Binder design against a DUF3168 domain protein

The site on this DUF3168 domain-containing protein from Caulobacteraceae posed a problem of mixed chemistry. Acidic and basic side chains lay close to exposed nonpolar ones, and beside them ran a stretch of serines and glycines that offered little more than hydroxyls and backbone. A binder had to cover this surface while making up for the water it displaced from polar groups.

Target sequence: MADIGTEVQKAVEAELRTNTAVSSLFGGTTRIFTNKALPDSVYPHIIIGEDQIVGDDTECSEEDDVTVNVHVWAREETPEEGVLKAKAIAGAIRRALRKQLMLTGFTVDDWTYEGTRHLGDPDGETAHSIVTFTYLTTAD

Starting design, a 78-residue minibinder: NRMSEKEFEKFLEEFIKYLKKNGLGSEETIEAFREMILEDEELRDALKFMSYEIAFRFMLKEMKNFVKFMRKLEKLAQ

Predicted complex (target, then binder):
């Protein structure tokens, strides 16, 4: 049985890579990383975060709530354009992920959009947004 | 100052006319882009808070990305 957190991350990545709205915002090739970006990453990019909540004490129930934070980093010619870009990508992510994801070895029974945060970054030039979803999963 | 819904519609109309006048996409591509923008309510709200210049420049850059995406789709369909 694969780790549920890893399977959710894989499904989120697969969904975002094939989603037309997300892909168009990258000109056809998305830049998606899991857990952290490469040292010289190009903007914009998406990071599927490691701060997931995994319930593993419910062997008798066979259900886990898995929370995923999807990070958007954008930098454009001006800070205002960076904010616009981050919001556009976050919106597309929200629309892409509010559905039953396809997991290996698990079934998604429900999905909840928890919210989107639009953050200022420390350097004032890069925009950062976080889209959060929780998936109720059951082992197959 | 935030654009009203009417002012945003005018802004978008002027942007679409600019694309057509300058040959920046087929009519099909331009209409698909327009529909994509109209479906993103959060982005539309954010655009309304920007100066005309910033909003227009952003939209032009996004149209260029959209054209690249559509070109890739056309290659995959062949």
């Amino acid at each position: 049985m694969a780790d549920i957190g890893t399977e959710v991350q894989k499904a989120v990545e697969a969904e975002l890579r094939t989603n037309t709205a997300v892909s168009s915002l990258f000109g056809g090739t998305t830049r998606i990383f899991t857990n952290k970006a490469l040292p010289d990453s190009v903007y914009p990019h998406i990071i599927i975060g490691e701060d997931q909540i995994v319930g593993d004490d419910t062997e008798c129930s066979e259900e886990d709530d898995v929370t995923v934070n999807v990070h958007v980093w954008a930098r454009e010619e001006t800070p205002e354009e960076g904010v616009l870009k981050a919001k556009a990508i976050a919106g597309a992510i929200r629309r892409a992920l509010r559905k039953q994801l396809m997991l290996t070895g698990f079934t998604v029974d429900d999905w909840t959009y928890e919210g989107t945060r639009h953050l200022g970054d420390p350097d004032g030039e890069t925009a950062h947004s976080i889209v959060t979803f929780t998936y109720l999963t059951t082992a197959d | 100052n935030r654009m009203s819904e009417k002012e945003f519609e005018k802004f978008l109309e002027e942007f679409i006319k600019y694309l057509k006048k300058n040959g920046l996409g087929s009519e099909e591509t331009i209409e698909a882009f327009r529909e994509m923008i109209l479906e993103d309510e959060e982005l539309r709200d954010a655009l309304k808070f920007m100066s005309y210049e910033i909003a227009f420049r952003f939209m032009l850059k996004e149209m260029k990305n959209f054209v690249k995406f559509m070109r890739k789709l056309e290659k995959l369909a062949q």

All structures and effects on binding described here came from computation, so they are plausible estimates and were never measured. Each mutant was made from the best design up to that point, called the parent sequence, and compared with it.

Mutant 1. R57M replaced an arginine in the binder's fourth helix that formed a salt bridge with target Glu81. The prediction flagged the mutant as probably looser than the parent sequence, which was kept. Met57 found no lasting partner, and binder Lys61 traded its bridge to target Glu76 for one to Glu77. Methionine has length but no charge, so it presumably could not serve this acidic patch.

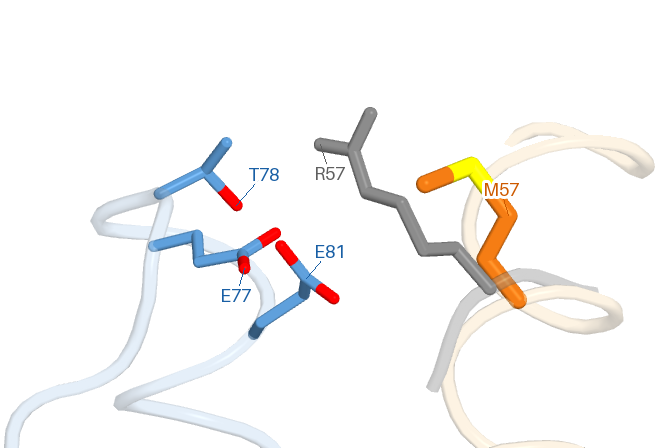
R57M near target Glu77, Thr78 and Glu81, with the old side chain in gray, the new one in orange and target residues in blue. Dashes in these pictures mark polar contacts in a single prediction; a bond that most other predictions lack is treated as absent in the text.

Mutant 2. E42I changed a glutamate in the binder's third helix that lay against target His118, on a strand, and hydrogen-bonded to it. The predicted effect on binding was negative, and the substitution was dropped. Ile42 leaned on target Lys87 instead. Nonpolar contact with a lysine was probably poor compensation for the lost hydrogen bond.

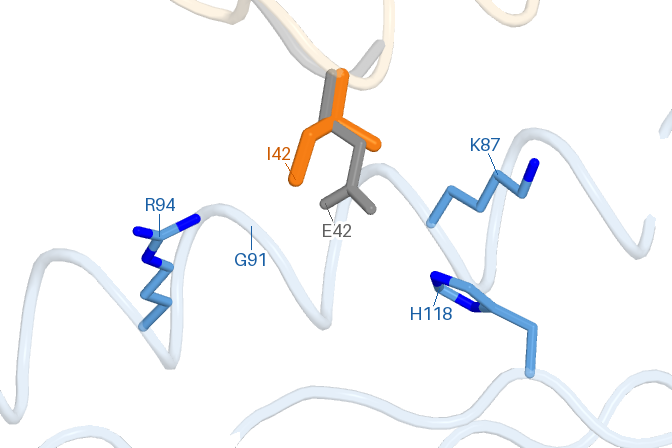
E42I with target Lys87, Gly91, Arg94 and His118.

Mutant 3. R57Y again replaced the binder arginine paired with target Glu81. Predicted binding was far worse than that of the parent sequence, and the complex could not be modelled reliably. Tyrosine, like methionine, lacks the positive charge, and its rigid ring may also have been harder to accommodate.

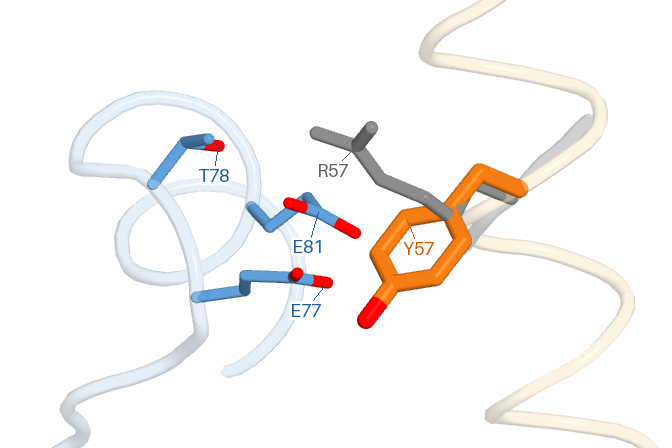
R57Y, superimposed on the parent's pose, with target Glu77, Thr78 and Glu81.

Mutant 4. E42L, I54T and N65F were made together. Binder Glu42 had bonded to target His118, while in the fourth helix Ile54 had grazed target Thr78, Glu80, Glu81 and Leu84, and Asn65 had rested on Gly27. The mutant was expected to lose much of its affinity and was set aside. No trustworthy placement emerged. Losing the histidine bond may have contributed, as in mutant 2, but the three effects could not be separated.

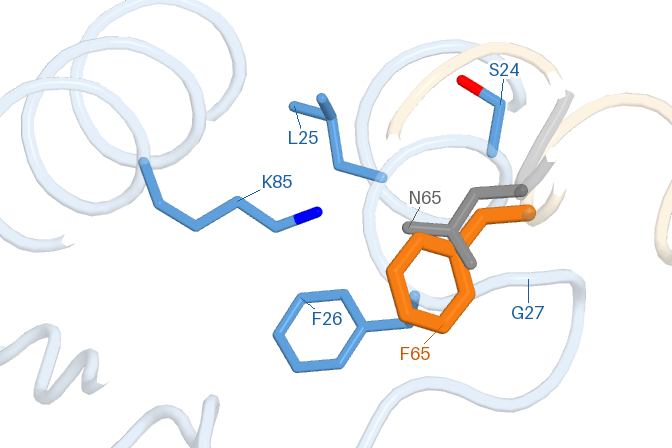
N65F with target Ser24, Leu25, Phe26, Gly27 and Lys85.

Mutant 5. D40W, E62F and F69P altered a loop and the fourth helix. Binder Asp40 had formed a salt bridge with target Arg95, Glu62 had formed one with Lys85, and Phe69 had covered Thr20, Ser23, Ser24, Gly27 and Gly28. Of the two, the parent sequence was by far the better predicted binder, and the mutant's position on the target was uncertain. Two ion pairs had been removed and a helix-breaking proline introduced, any of which might have been responsible.

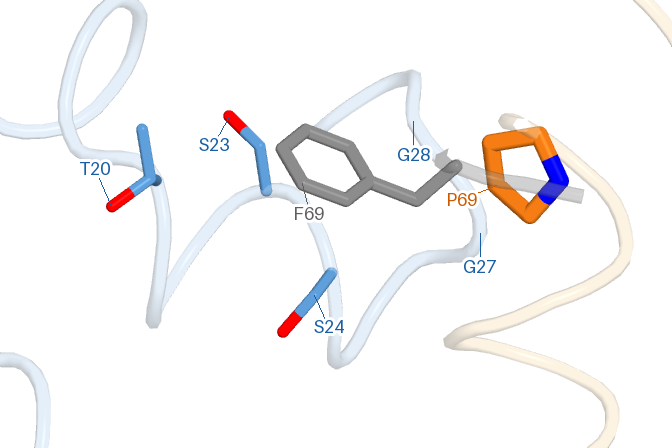
F69P, superimposed on the parent's pose, with target Thr20, Ser23, Ser24, Gly27 and Gly28.

Mutant 6. K61E reversed the charge of a fourth-helix lysine that bridged target Glu76 and Glu81. The prediction marked this mutant as probably much looser than the parent sequence, with no dependable bound structure. A carboxylate facing a cluster of glutamates would be expected to turn attraction into repulsion.

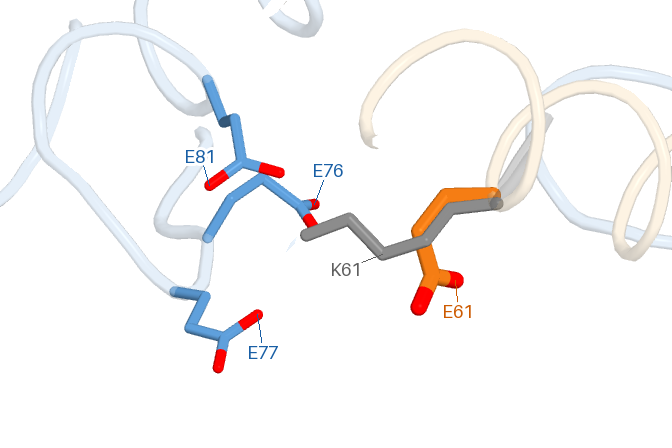
K61E, superimposed on the parent's pose, with target Glu76, Glu77 and Glu81.

Mutant 7. E62K reversed the next charge along the helix, where the binder's glutamate lay against target Lys85 and formed an ion pair with it. The computed effect on binding was strongly negative, and no convincing complex resulted. Lysine facing lysine was the likely cause. Adjacent binder positions thus appeared to need opposite charges, each matching its own partner.

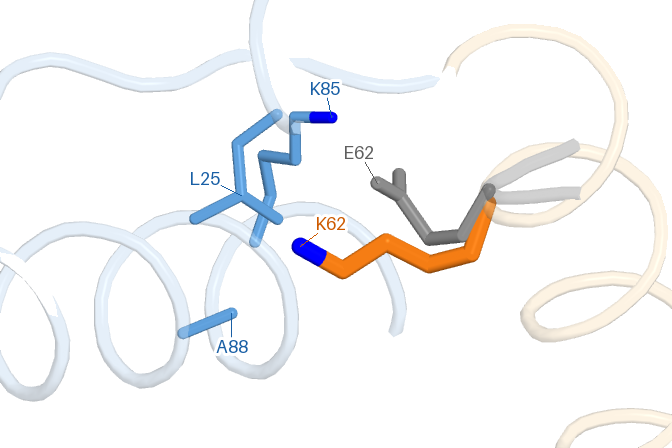
E62K, superimposed on the parent's pose, with target Leu25, Lys85 and Ala88.

Mutant 8. F58L exchanged a fourth-helix phenylalanine whose ring sat against target Leu84 and Lys85. Modelled binding was far worse than that of the parent sequence, and the mutant could not be placed with any certainty. Leucine is also hydrophobic, so the size and flat shape of the ring probably mattered for covering the target's leucine and the aliphatic stem of its lysine.

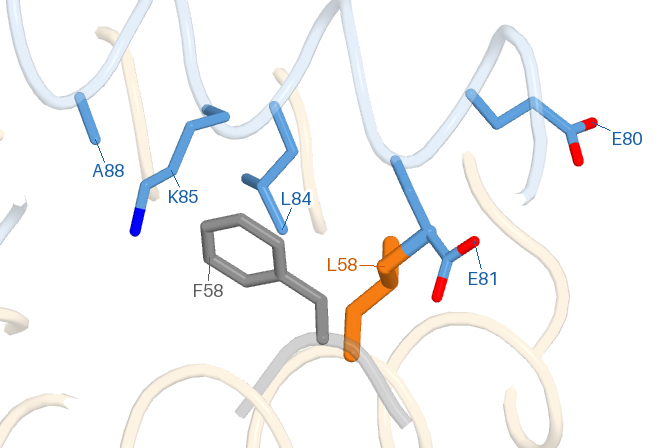
F58L with target Glu80, Glu81, Leu84, Lys85 and Ala88.

Mutant 9. M36R, K61E and K72I were combined. Met36, in the binder's second helix, had brushed target Ser24, and Lys61 had bridged Glu76 and Glu81. Lys72, late in the fourth helix, had touched target Gly28 and hydrogen-bonded to Thr29. The mutant was predicted to lose a great deal of affinity, and its binding mode was unresolved. K61E had done as much alone, so little could be learned about the other substitutions.

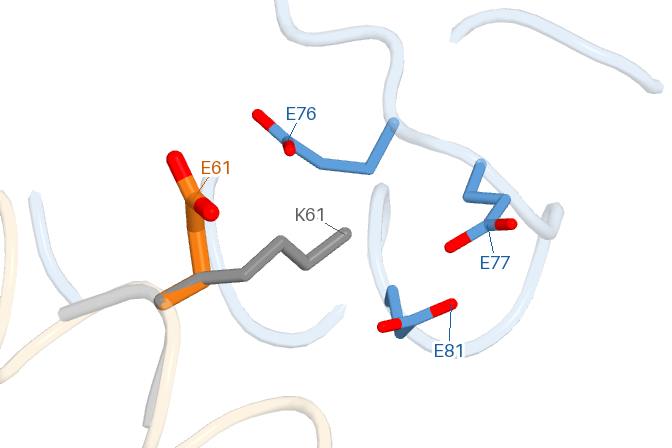
K61E, superimposed on the parent's pose, beside target Glu76, Glu77 and Glu81.

Mutant 10. K68E reversed the charge of a fourth-helix lysine that rested on target Gly27. Of the two, the mutant was by far the better predicted binder, and it became the parent sequence. Glu68 still touched Gly27, and binder Lys72 gained a hydrogen bond to that glycine's backbone. Removing a positive charge one helical turn from Lys72 may have let it settle, although these modest contact changes did not fully explain so large a gain.

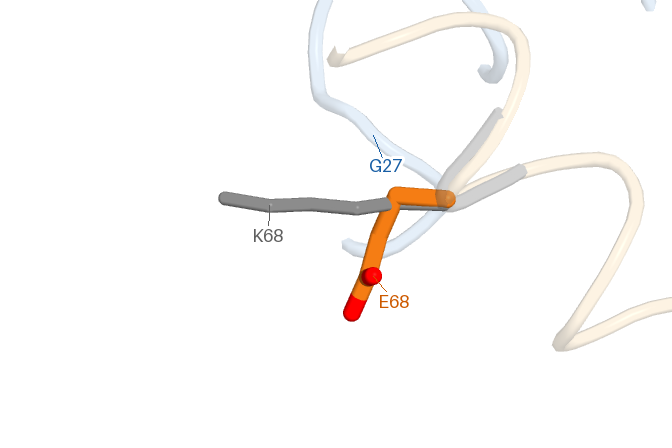
K68E with target Gly27.

Mutant 11. N65D put a charge on the binder position that lay against target Gly27. The model flagged it as probably looser than the parent sequence, so it was not retained. Asp65 formed a salt bridge with target Lys85 and no longer touched Gly27. That lysine already had binder Glu62 as a partner, and a second carboxylate may have cost more in desolvation and repulsion than it returned.

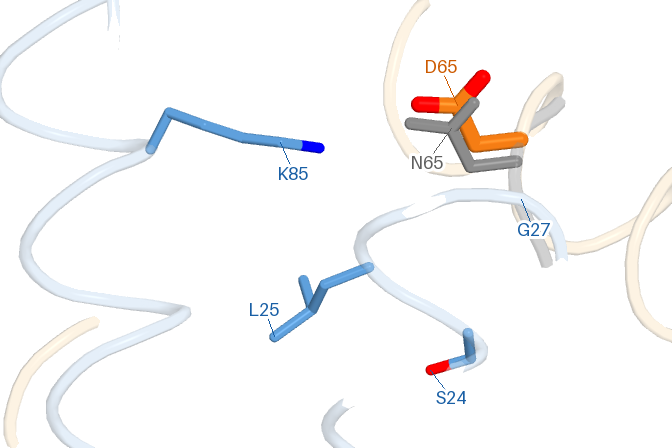
N65D with target Ser24, Leu25, Gly27 and Lys85.

Mutant 12. F69N replaced the binder ring that spread over target Thr20, Ser23, Ser24, Gly27 and Gly28. Its predicted effect on binding was positive, and it joined K68E in the parent sequence. Asn69 hydrogen-bonded to both serines and stayed close to Gly28, while binder Lys61 lost its bridge to target Glu81. The amide probably suited this polar surface because it could satisfy groups that the ring had only covered.

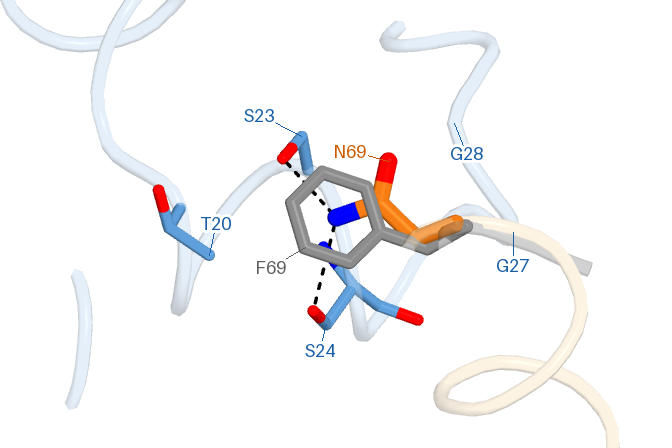
F69N with target Thr20, Ser23, Ser24, Gly27 and Gly28.

Mutant 13. N65D was tried in the new background, where binder Asn65 still met target Gly27. Computed binding was far worse than that of the parent sequence. Asp65 again paired with target Lys85 and this time kept the Gly27 contact, while binder Lys72 slipped off target Gly28. Since the substitution was unfavorable with or without the Gly27 contact, the added charge was the likelier cause.

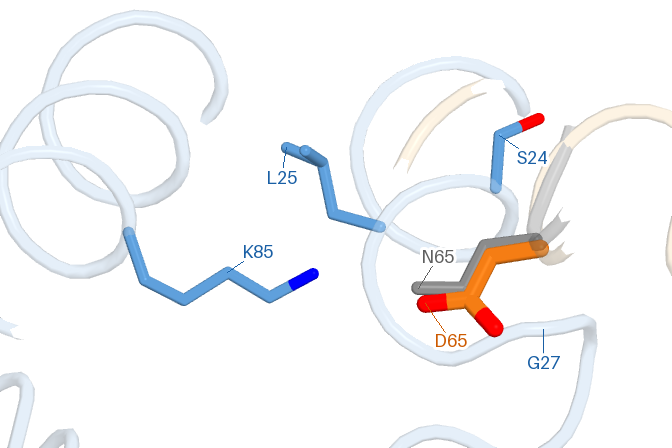
N65D in the later background, with target Ser24, Leu25, Gly27 and Lys85.

Mutant 14. K72L removed a binder lysine that touched target Gly28 and hydrogen-bonded to Thr29 and the Gly27 backbone. The mutant was expected to keep about the same affinity, and the parent sequence stood. Leu72 only skimmed the two glycines, while binder Lys61 recovered its bridge to target Glu81. Either this offset the loss, or the lysine's hydrogen bonds had been worth little in competition with water.

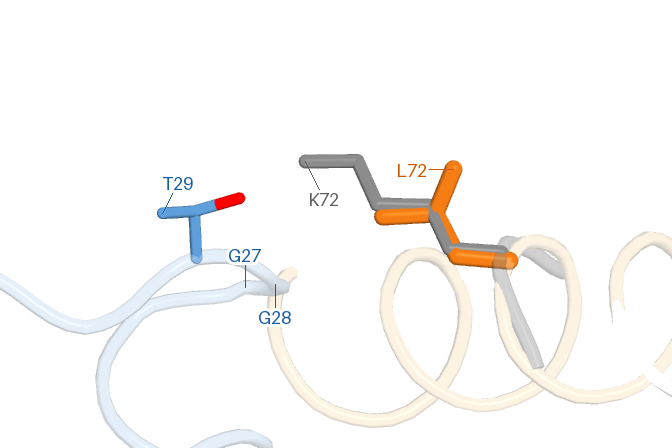
K72L with target Gly27, Gly28 and Thr29.

Mutant 15. I54T, now alone, changed the binder isoleucine in light contact with target Thr78, Glu80, Glu81 and Leu84. Neither mutant nor parent sequence was the clearly better predicted binder, so the isoleucine stayed. Thr54 grazed Glu80 and Glu81, binder Arg57 settled against Glu81, and binder Lys72 lost its contacts with target Gly28 and Thr29. Position 54 seemed too loosely engaged for this change to matter, which suggested that mutant 4 had suffered mainly from its other substitutions.

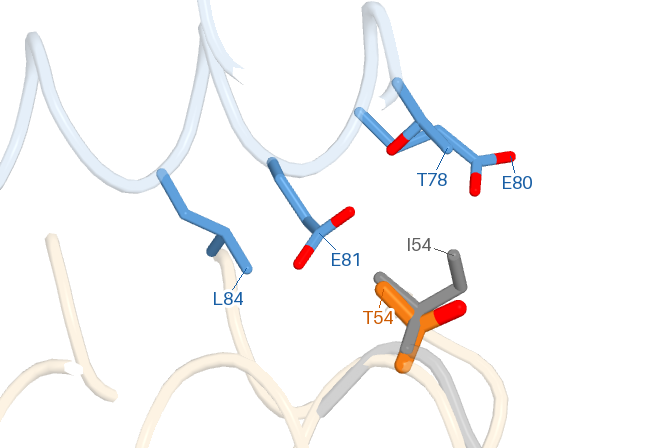
I54T with target Thr78, Glu80, Glu81 and Leu84.

Mutant 16. E68Q neutralized the binder glutamate, which in this parent only just reached target Gly27. It was flagged as probably indistinguishable from the parent sequence in predicted binding and was not adopted. Gln68 hydrogen-bonded to the Gly27 backbone, and binder Lys72 shifted its own backbone bond to target Gly28. The benefit of K68E may therefore have come more from removing lysine than from adding a negative charge.

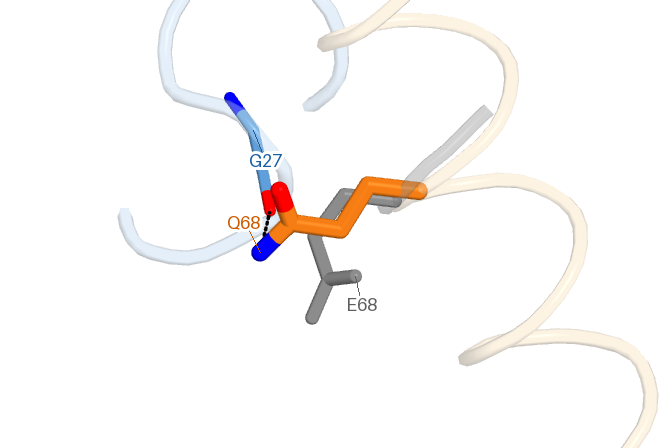
E68Q with target Gly27.

Mutant 17. M36F, M50V and K72L were made together. Binder Met36 now lay against target Ala21, the loop residue Met50 touched Glu80 and Leu84, and Lys72 engaged Gly27, Gly28 and Thr29. The modelled effect on binding was positive, and all three substitutions entered the parent sequence. Phe36 reached across target Ala21, Ser24 and Leu25, Val50 kept the methionine's partners, and Leu72 rested on Gly28. Binder Leu43 gained contact with target Leu84, while binder Phe66 left Ser24. K72L alone had been neutral, so the wider nonpolar coverage by Phe36 was a plausible source of the gain, but no mutant isolated it.

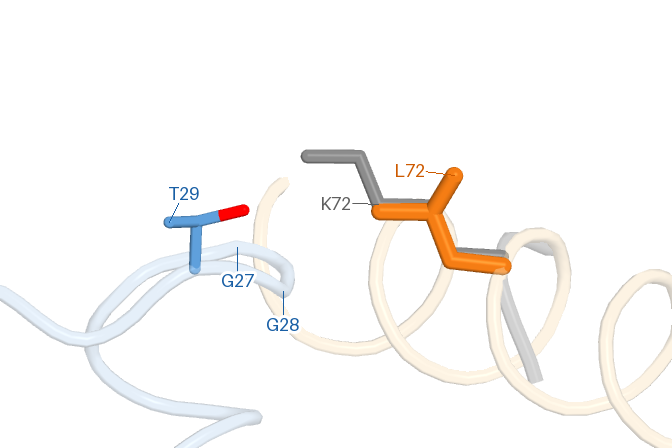
K72L with target Gly27, Gly28 and Thr29, as modelled in the triple mutant.

Mutant 18. T29A, N69F and L72A were combined. The binder's own Thr29, in its second helix, had no persistent target contact, whereas Asn69 bonded to target Ser23 and Ser24, and Leu72 touched Gly28. Predicted binding was worse than that of the parent sequence, which was kept. Phe69 resumed its original footprint and binder Phe66 returned to target Ser24, but neither alanine held a contact with the target. Losing the serine hydrogen bonds was a likely cause, in agreement with mutant 12, though the alanines may have contributed.

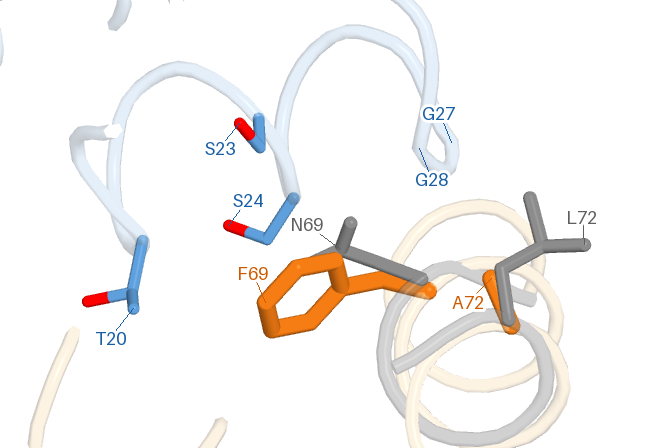
N69F and L72A with target Thr20, Ser23, Ser24, Gly27 and Gly28.

The best design overall was mutant 17, carrying M36F, M50V, K68E, F69N and K72L. It was predicted to bind far better than the starting design, and its interface was modelled with confidence.

Final sequence: NRMSEKEFEKFLEEFIKYLKKNGLGSEETIEAFREFILEDEELRDALKFVSYEIAFRFMLKEMKNFVENMRLLEKLAQ

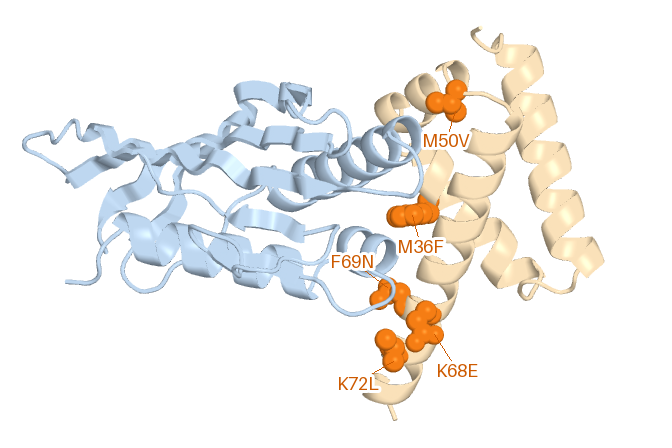
The final complex, with the target in pale blue, the binder in pale orange and side chains that differ from the start as orange spheres.

The predictions favored a binder whose fourth helix matched the target charge for charge. In the final model, binder Arg57 paired with target Glu77 and Glu81, Lys61 with Glu76, and Glu62 with Lys85. Binder Glu39 and Asp40 met target Arg95, though neither was tested alone. Around target Leu84, the predictions favored keeping the aromatic ring of binder Phe58, which was accompanied by the nonpolar Leu43, Leu47 and Val50. Binder Phe36 covered target Ala21, Ser24 and Leu25.

Along the target's serine and glycine stretch, the predictions favored polar side chains on the binder: a neutral amide at 65, a hydrogen-bonding asparagine at 69, and glutamate or glutamine at 68. Positions 54 and 72 tolerated the single substitutions tried. The predictions argued against removing the charge at 57, reversing it at 61 or 62, shrinking Phe58 to leucine, and placing aspartate at 65 or lysine at 68. They also disfavored isoleucine in place of Glu42, although that glutamate's early bond to target His118 was not among the final contacts.